# Minibinder substitutions against an Actinomycetes esterase

The target was an esterase from Actinomycetes.

Target sequence: MATYVLIHGAWLGGWSWDRVRPALEGAGHRVFAPTLAGMAERRHLAVPDLGLSVHIREIVELLEHQDVTDVILVGHSYGGMVIAGTAGLVPGRIGRLCYVDGLLPRSGQSAFDLVPLMREHFGRSPPSLPWMASPVDPALFGMDGETDRRWVADRVTPVPRRTVEEPLPAVDDDARESIPSTYVHFAGFPFLEETAEVAGRRGMRVITLDGVGHLAMVTHPEVLARELLALAGPPA

Starting binder: MSPKLRKRMLLVLRFFLLNFEIRVADAINEYKNSSGSKESLETLIRKVKEALEKFMKQVKIALEYRAAKAEEEEAERRRRQ

This is the structural model for those sequences.
Amino acid sequence: MATYVLIHGAWLGGWSWDRVRPALEGAGHRVFAPTLAGMAERRHLAVPDLGLSVHIREIVELLEHQDVTDVILVGHSYGGMVIAGTAGLVPGRIGRLCYVDGLLPRSGQSAFDLVPLMREHFGRSPPSLPWMASPVDPALFGMDGETDRRWVADRVTPVPRRTVEEPLPAVDDDARESIPSTYVHFAGFPFLEETAEVAGRRGMRVITLDGVGHLAMVTHPEVLARELLALAGPPA
Amino acid sequence: MSPKLRKRMLLVLRFFLLNFEIRVADAINEYKNSSGSKESLETLIRKVKEALEKFMKQVKIALEYRAAKAEEEEAERRRRQ
Repeated sequence: MATYVLIHGAWLGGWSWDRVRPALEGAGHRVFAPTLAGMAERRHLAVPDLGLSVHIREIVELLEHQDVTDVILVGHSYGGMVIAGTAGLVPGRIGRLCYVDGLLPRSGQSAFDLVPLMREHFGRSPPSLPWMASPVDPALFGMDGETDRRWVADRVTPVPRRTVEEPLPAVDDDARESIPSTYVHFAGFPFLEETAEVAGRRGMRVITLDGVGHLAMVTHPEVLARELLALAGPPA
Repeated sequence: MSPKLRKRMLLVLRFFLLNFEIRVADAINEYKNSSGSKESLETLIRKVKEALEKFMKQVKIALEYRAAKAEEEEAERRRRQ
């Protein structure tokens, strides 16, 4: 039995893991898929200063309150920023890291620093909330079928801009980078191809899923669940 | 520029084009659901212009990125010689 903590990306929520979670739980694993403050069912907590440091603290507090160790800490997209910060603050609780088409920061880097080509996609705001970034159409992330596109579109919520603007606070980058780590790259989403290359150069295991867009936890949950289940086994 | 960088840049540009197409389609649908007034038509035109401006800005940024990466690839080739 392993403990998984699954961290969603910008505009999403714990709901983004709904199709993956049953496979992990059915295999006898403990799974946390928290919703970060300011998004999804927790959107009422959104304030202008809500950003990366708050989200990192939330996950550190989750790990400490539940008193879990040897955690498989998984971050999708922006969730890569959160897990990198968490592991840099409490490396002794983390057994493995998995970046699922995730951002791969070091201290001092923001999401916008890492993927500058995506900056313009955070430019739209709800009318009275200029400090929030409205979600883009899920079709941009590979929602080919109308059912999946609508399912995601009905659930995404705006995100505070500080989330993608705030640099990763000073954490123990070396301790985090010593944790066994896997990078899962969705090759249909080109903006993180260079990030996957950096992961490989840092000695991380890189798994590339061809023909898969940015939201494979929704479109290809069985494929992703298989890769996540493999993390609980002995190292290859 | 390498075939790998070329493929990456083509996918990025297709992503930006898709975003532009979606924004234009939304603006057209909004107009189709409106009164069809002069003000509604002016709103459609403004939103299309804004989408085009954002698309052109994204293309400019992508070209700058491509140039920087091509320079990095050329420097790497020289080190291997």

Every structure here was modelled and every verdict on binding was predicted from those models, so none of it was measured.

## The contacts at target Pro190 and Glu120

The Leu11Val mutant ranked lower than the starting design, which served as the first template. Leu11, on binder helix 1, had rested against target Pro190, and with valine the binder could not be placed reliably. The shorter side chain may have fitted the proline ring less well.

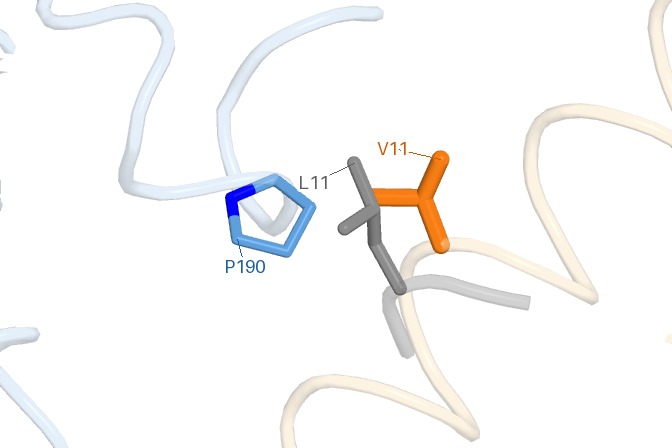
Leu11Val beside target Pro190, with the old side chain in gray, the new one in orange and the target in blue. In every panel, a dashed line is a polar contact in that particular model; the text goes by what most predictions agree on, which may be fewer bonds.

Leu11Phe lowered the predicted affinity. An aromatic ring replaced the leucine that had met target Pro190, and the modelled complex was again uncertain, so added bulk served no better than reduced bulk.

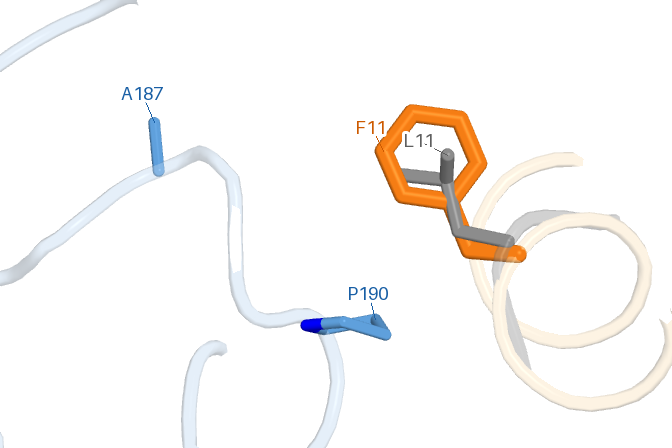
Leu11Phe with target Ala187 and Pro190.

Lys57Met, on binder helix 2, left computed binding about the same. Lysine had lain against target Glu120 and formed a salt bridge with it, whereas methionine only grazed it. That ion pair probably contributed little, and the template kept its lysine.

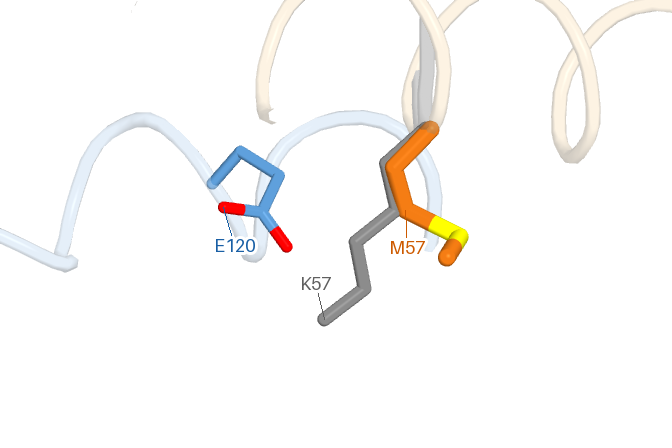
Lys57Met with target Glu120.

Leu11Ile was disfavored by the calculation. No dependable arrangement emerged to show what became of the contact with target Pro190. Isoleucine matches leucine in size but branches nearer the backbone, so shape or a poorer fit to the helix may have mattered.

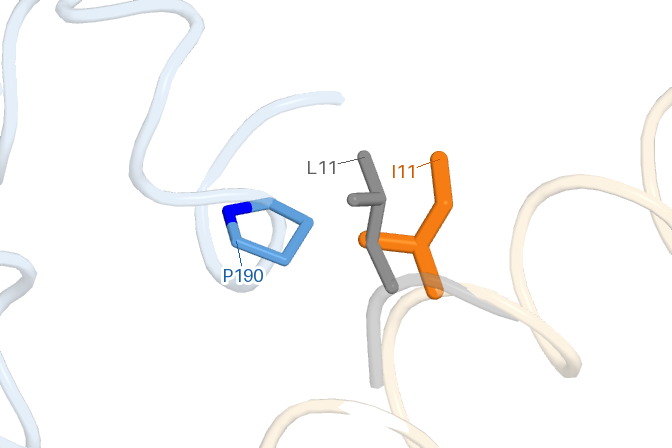
Leu11Ile with target Pro190.

## The surface around target Leu117 and Leu140

With Tyr65Trp, the modelled interaction got weaker. The helix 2 tyrosine had both touched target Leu117 and hydrogen-bonded to target Glu194. Tryptophan is larger and lacks the hydroxyl, but the model was too uncertain to show which difference counted.

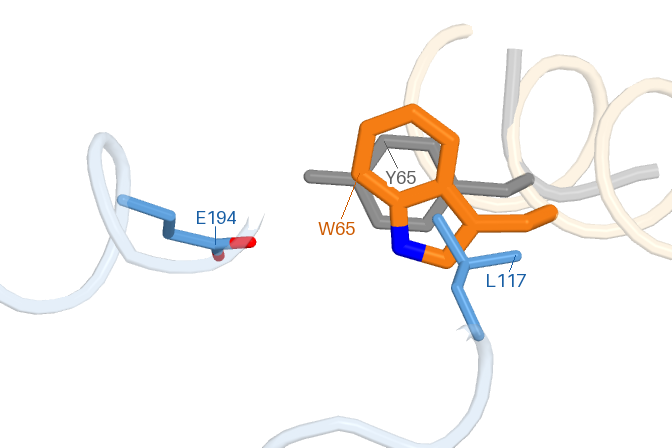
Tyr65Trp with target Leu117 and Glu194.

Computed binding went down with Asn19Val. Asn19, on helix 1, had sat against target Leu140, and the mutant had no well-defined position on the target. Valine might seem a natural partner for leucine, but its branched shape may have been awkward here.

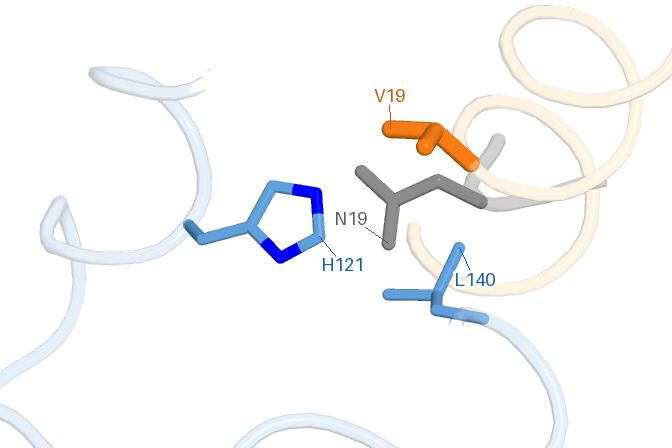
Asn19Val with target His121 and Leu140.

Phe16Tyr raised the predicted affinity and became the template. The helix 1 phenylalanine had contacted target His121 and Phe191. Tyrosine kept the Phe191 contact and added a hydrogen bond to the backbone of target Leu117. The gain plausibly came from the hydroxyl, which supplied a directional bond without sacrificing the aromatic ring.

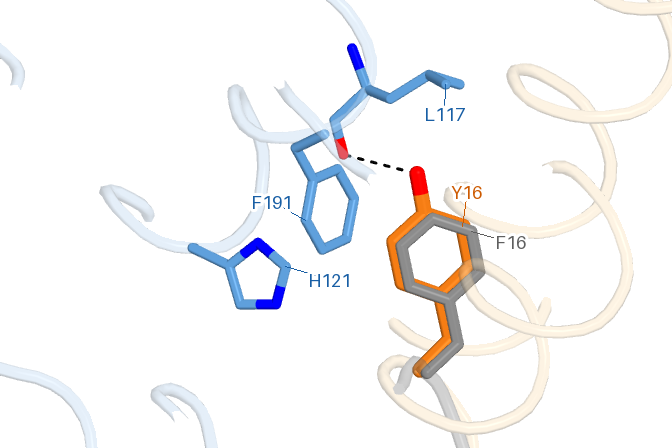
Phe16Tyr with target Leu117, His121 and Phe191.

Lys4Arg/Ile22Asp/Gln58His ranked far lower than the new template and gave no trustworthy complex. Binder Lys4 had formed a salt bridge with target Glu197, Ile22 had leaned on target Asp137 and Leu140, and Gln58 had met target Glu120. Aspartate at 22 could have lost nonpolar contact while repelling Asp137, although no substitution was tested alone.

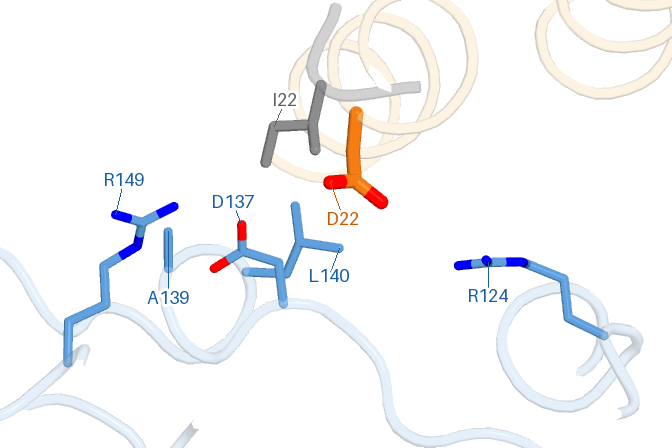
Ile22Asp with target Arg124, Asp137, Ala139, Leu140 and Arg149.

## The hydrophobic patch around target Phe191 and its rim

Val12Ser sent computed binding down sharply. Val12, on helix 1, had nestled among target Leu117, Pro190 and Phe191, and with serine the binder's placement became uncertain. A small polar side chain was probably a poor match for these nonpolar neighbors.

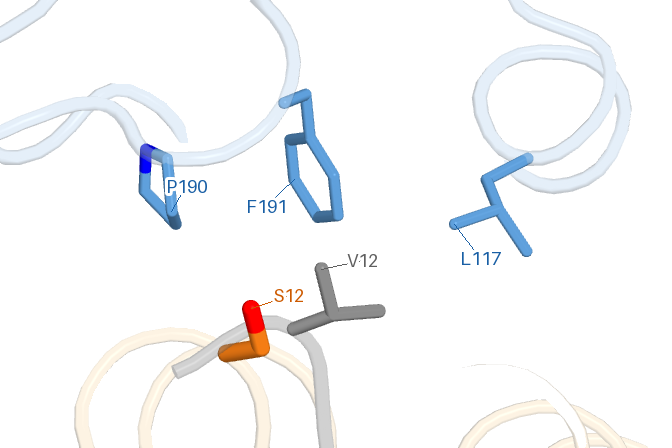
Val12Ser with target Leu117, Pro190 and Phe191.

The calculation strongly disfavored Arg8Trp/Phe15Ala/Gln58His. Binder Arg8 had made salt bridges to target Glu193 and Glu197, Phe15 had spanned target Leu140, Phe189, Pro190 and Phe191, and Gln58 had touched target Glu120. The mutant yielded no reliable geometry. Losing the central ring or the charge pairing could each have been costly, but their shares could not be separated.

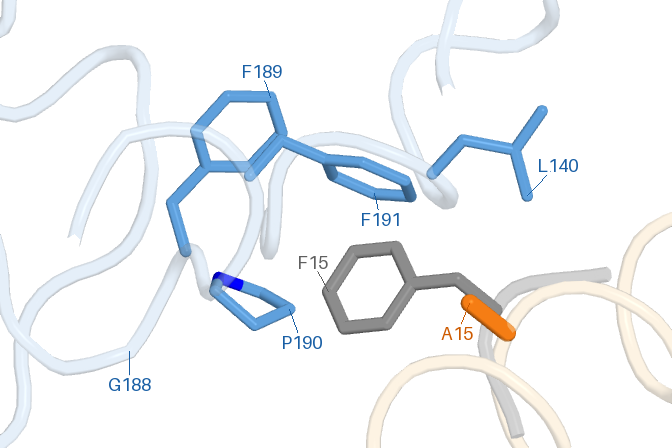
Phe15Ala, laid onto the template's pose, with target Leu140, Gly188, Phe189, Pro190 and Phe191.

Predicted affinity was lower for Val12Phe. Like valine, the ring reached target Leu117, Pro190 and Phe191. However, binder Tyr16 lost its hydrogen bond to the Leu117 backbone, and binder Phe15 traded target Pro190 for His121. The extra volume seemed to be accommodated at the expense of neighboring contacts.

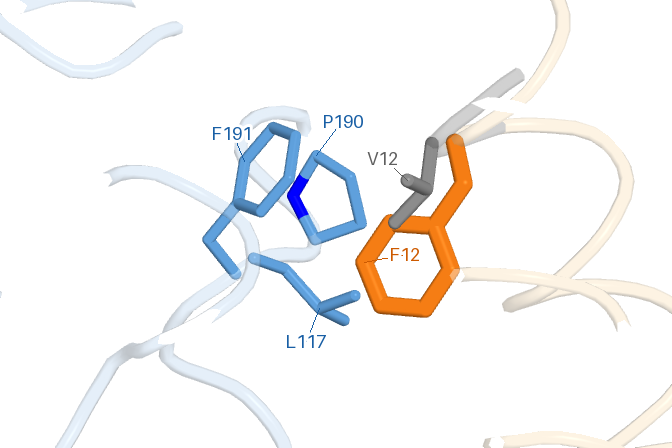
Val12Phe with target Leu117, Pro190 and Phe191.

Ile61Tyr weakened the modelled interaction. On helix 2, isoleucine had only brushed target Pro116, Leu117 and Glu120, while tyrosine settled against Pro116. Elsewhere, binder Arg8 lost its salt bridges to target Glu193 and Glu197, which may have outweighed the local gain.

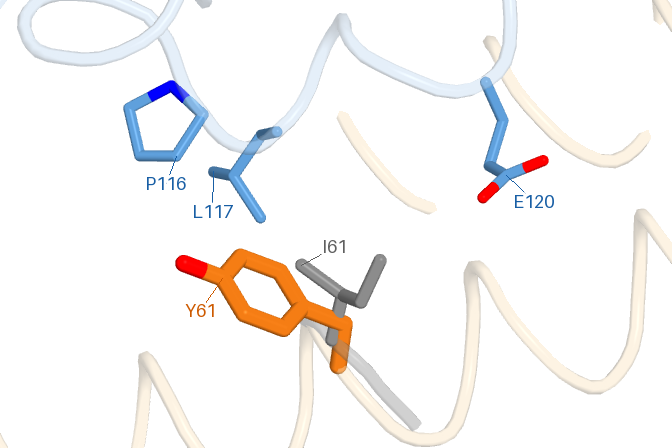
Ile61Tyr with target Pro116, Leu117 and Glu120.

Val12Met ranked far below the template. Valine's contacts with target Leu117, Pro190 and Phe191 gave way to a poorly defined complex. Taken with serine and phenylalanine, this suggested that the site needed a side chain both nonpolar and compact, though the contacts did not explain why methionine fared worse than phenylalanine.

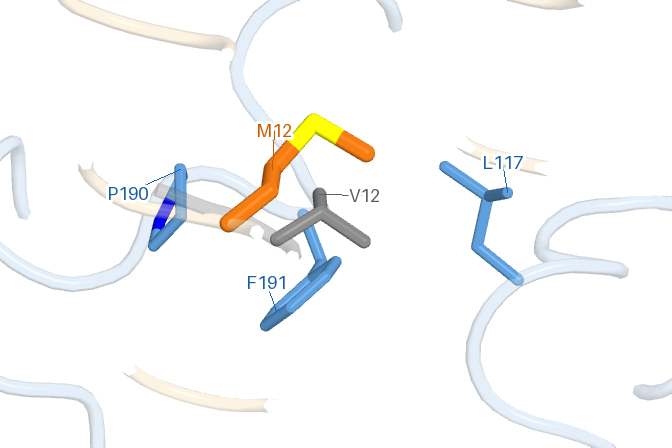
Val12Met with target Leu117, Pro190 and Phe191.

## The stretch from target Glu120 to Arg124

Computed binding went up with Lys54Phe, which was carried forward. The helix 2 lysine had contacted target Glu120, and phenylalanine covered both Glu120 and His121. Binder Gln58 gained a hydrogen bond to His121, while binder Phe15 picked up target Met118 and His121 and left Pro190. Binder Lys69 lost its packing against target Glu194. The ring may have helped seat both helices around the histidine.

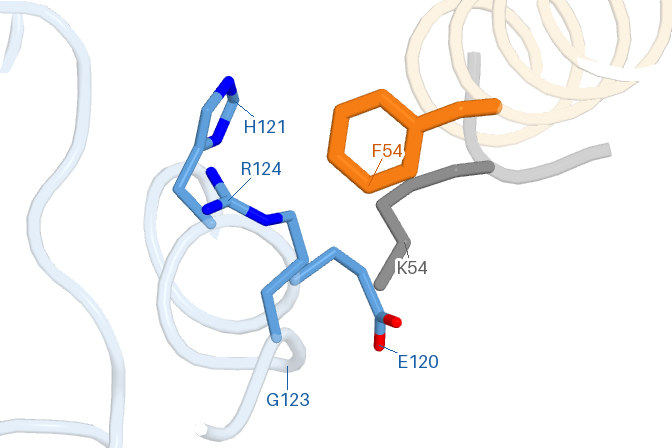
Lys54Phe with target Glu120, His121, Gly123 and Arg124.

Arg23Asp was favored by the calculation and joined the template. The helix 1 arginine had no lasting partner on the target, whereas aspartate formed a salt bridge with target Arg124. Reversing the charge probably turned an unfavorable neighbor into an attractive one. Binder Asn19, Phe54 and Tyr65 also gained contacts with target His121, Arg124 and Pro116, respectively, while binder Tyr16 lost one with His121.

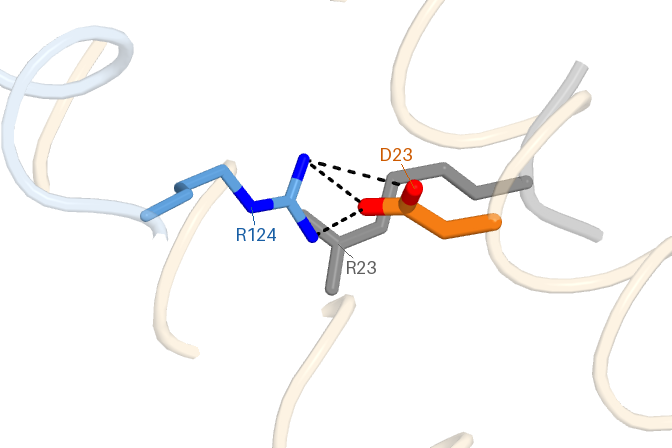
Arg23Asp with target Arg124.

Leu17Lys made no appreciable difference to predicted affinity and was not kept. Neither side chain at this helix 1 position engaged the target steadily, which likely explained the tolerance. Binder Lys4 and Arg8 gained contact with target Glu193 without changing the ranking.

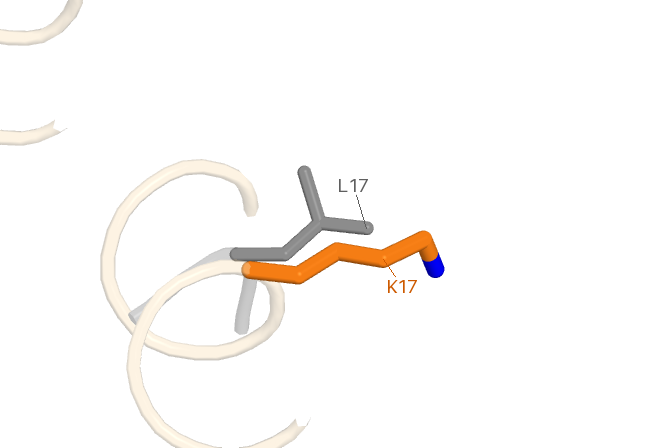
Leu17Lys, with no target residue near enough to be drawn.

The modelled interaction got weaker with Phe54Asn. Phenylalanine had lain across target Glu120, His121 and Arg124, but asparagine scarcely reached Glu120. Binder Phe15 also lost target Met118, His121 and Phe141, supporting the idea that a ring at 54 helped organize packing beyond its own site.

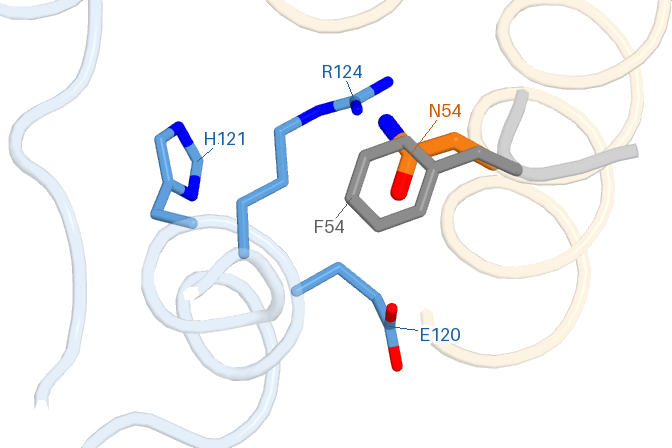
Phe54Asn with target Glu120, His121 and Arg124.

## The edge at target Leu117, Pro190 and Glu194

Leu11Gly/Arg66Phe/Lys69Arg ranked higher, and all three substitutions entered the template. Binder Arg66 had made no steady target contact, whereas Phe66 rested on target Leu117. Gly11 retained only a trace of leucine's contact with target Pro190, and Arg69 merely skimmed target Glu194, where lysine had formed a salt bridge.

Elsewhere, binder Tyr16 regained target His121, and binder Glu72 no longer sat close to the like-charged target Glu194. Binder Arg8 exchanged its salt bridge to target Glu193 for simple packing, and binder Tyr65 lost target Pro116. Added nonpolar cover on Leu117 was a plausible benefit, but no mutant isolated it. The result also showed that Leu11 was dispensable in this setting, so lost Pro190 contact alone was an unlikely explanation for the earlier outcomes there.

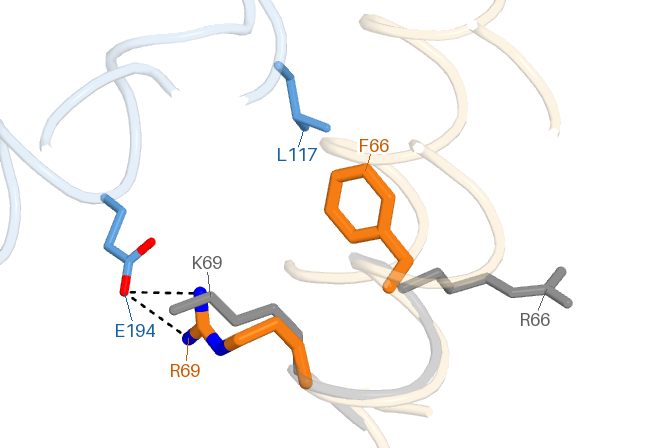
Lys69Arg and Arg66Phe with target Leu117 and Glu194.

## The interface as a whole

The best design overall carried Leu11Gly/Phe16Tyr/Arg23Asp/Lys54Phe/Arg66Phe/Lys69Arg. Its predicted affinity was far higher than that of the start, and its interface was modelled with confidence.

Final binder: MSPKLRKRMLGVLRFYLLNFEIDVADAINEYKNSSGSKESLETLIRKVKEALEFFMKQVKIALEYFAARAEEEEAERRRRQ

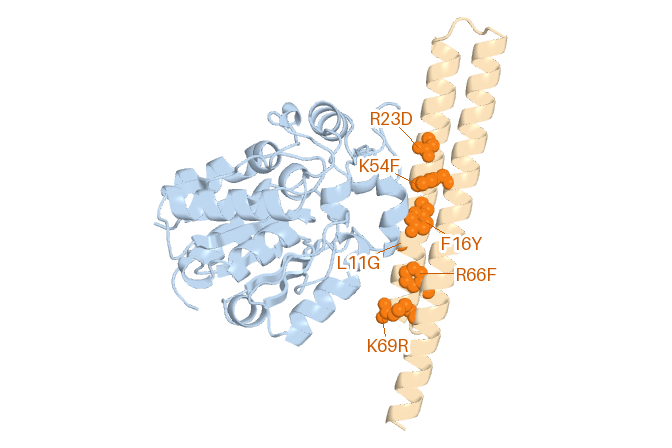
The final complex, with the target in pale blue, the binder in pale orange and side chains that differ from the start as orange spheres.

On binder helix 1, the predictions favored a compact, nonpolar Val12 against target Leu117, Pro190 and Phe191, and a tyrosine at 16 able to bond to the Leu117 backbone. Binder Phe15 lay among target Met118, His121, Leu140, Phe141 and Phe191, although it was never changed alone. Binder Leu18, Asn19 and Ile22 gathered around target Leu140, and an acidic residue at 23 was favored opposite target Arg124.

On helix 2, the calculation preferred phenylalanine at 54, across target Glu120, His121 and Arg124, and tyrosine over tryptophan at 65, where it shared target Leu117 with binder Phe66. Along the acidic rim, the best design paired binder Lys4 with target Glu197 and binder Arg8 with target Glu194 and Glu197. Binder positions 17 and 57 each tolerated the one substitution tried.

The predictions argued against polar or larger side chains at 12, valine at 19, asparagine at 54, tyrosine at 61, and valine, isoleucine or phenylalanine at 11. Combinations that put aspartate at 22 or removed Arg8 and Phe15 were strongly disfavored. A larger side chain that found a local contact could still rank lower when hydrogen bonds or salt bridges were lost elsewhere.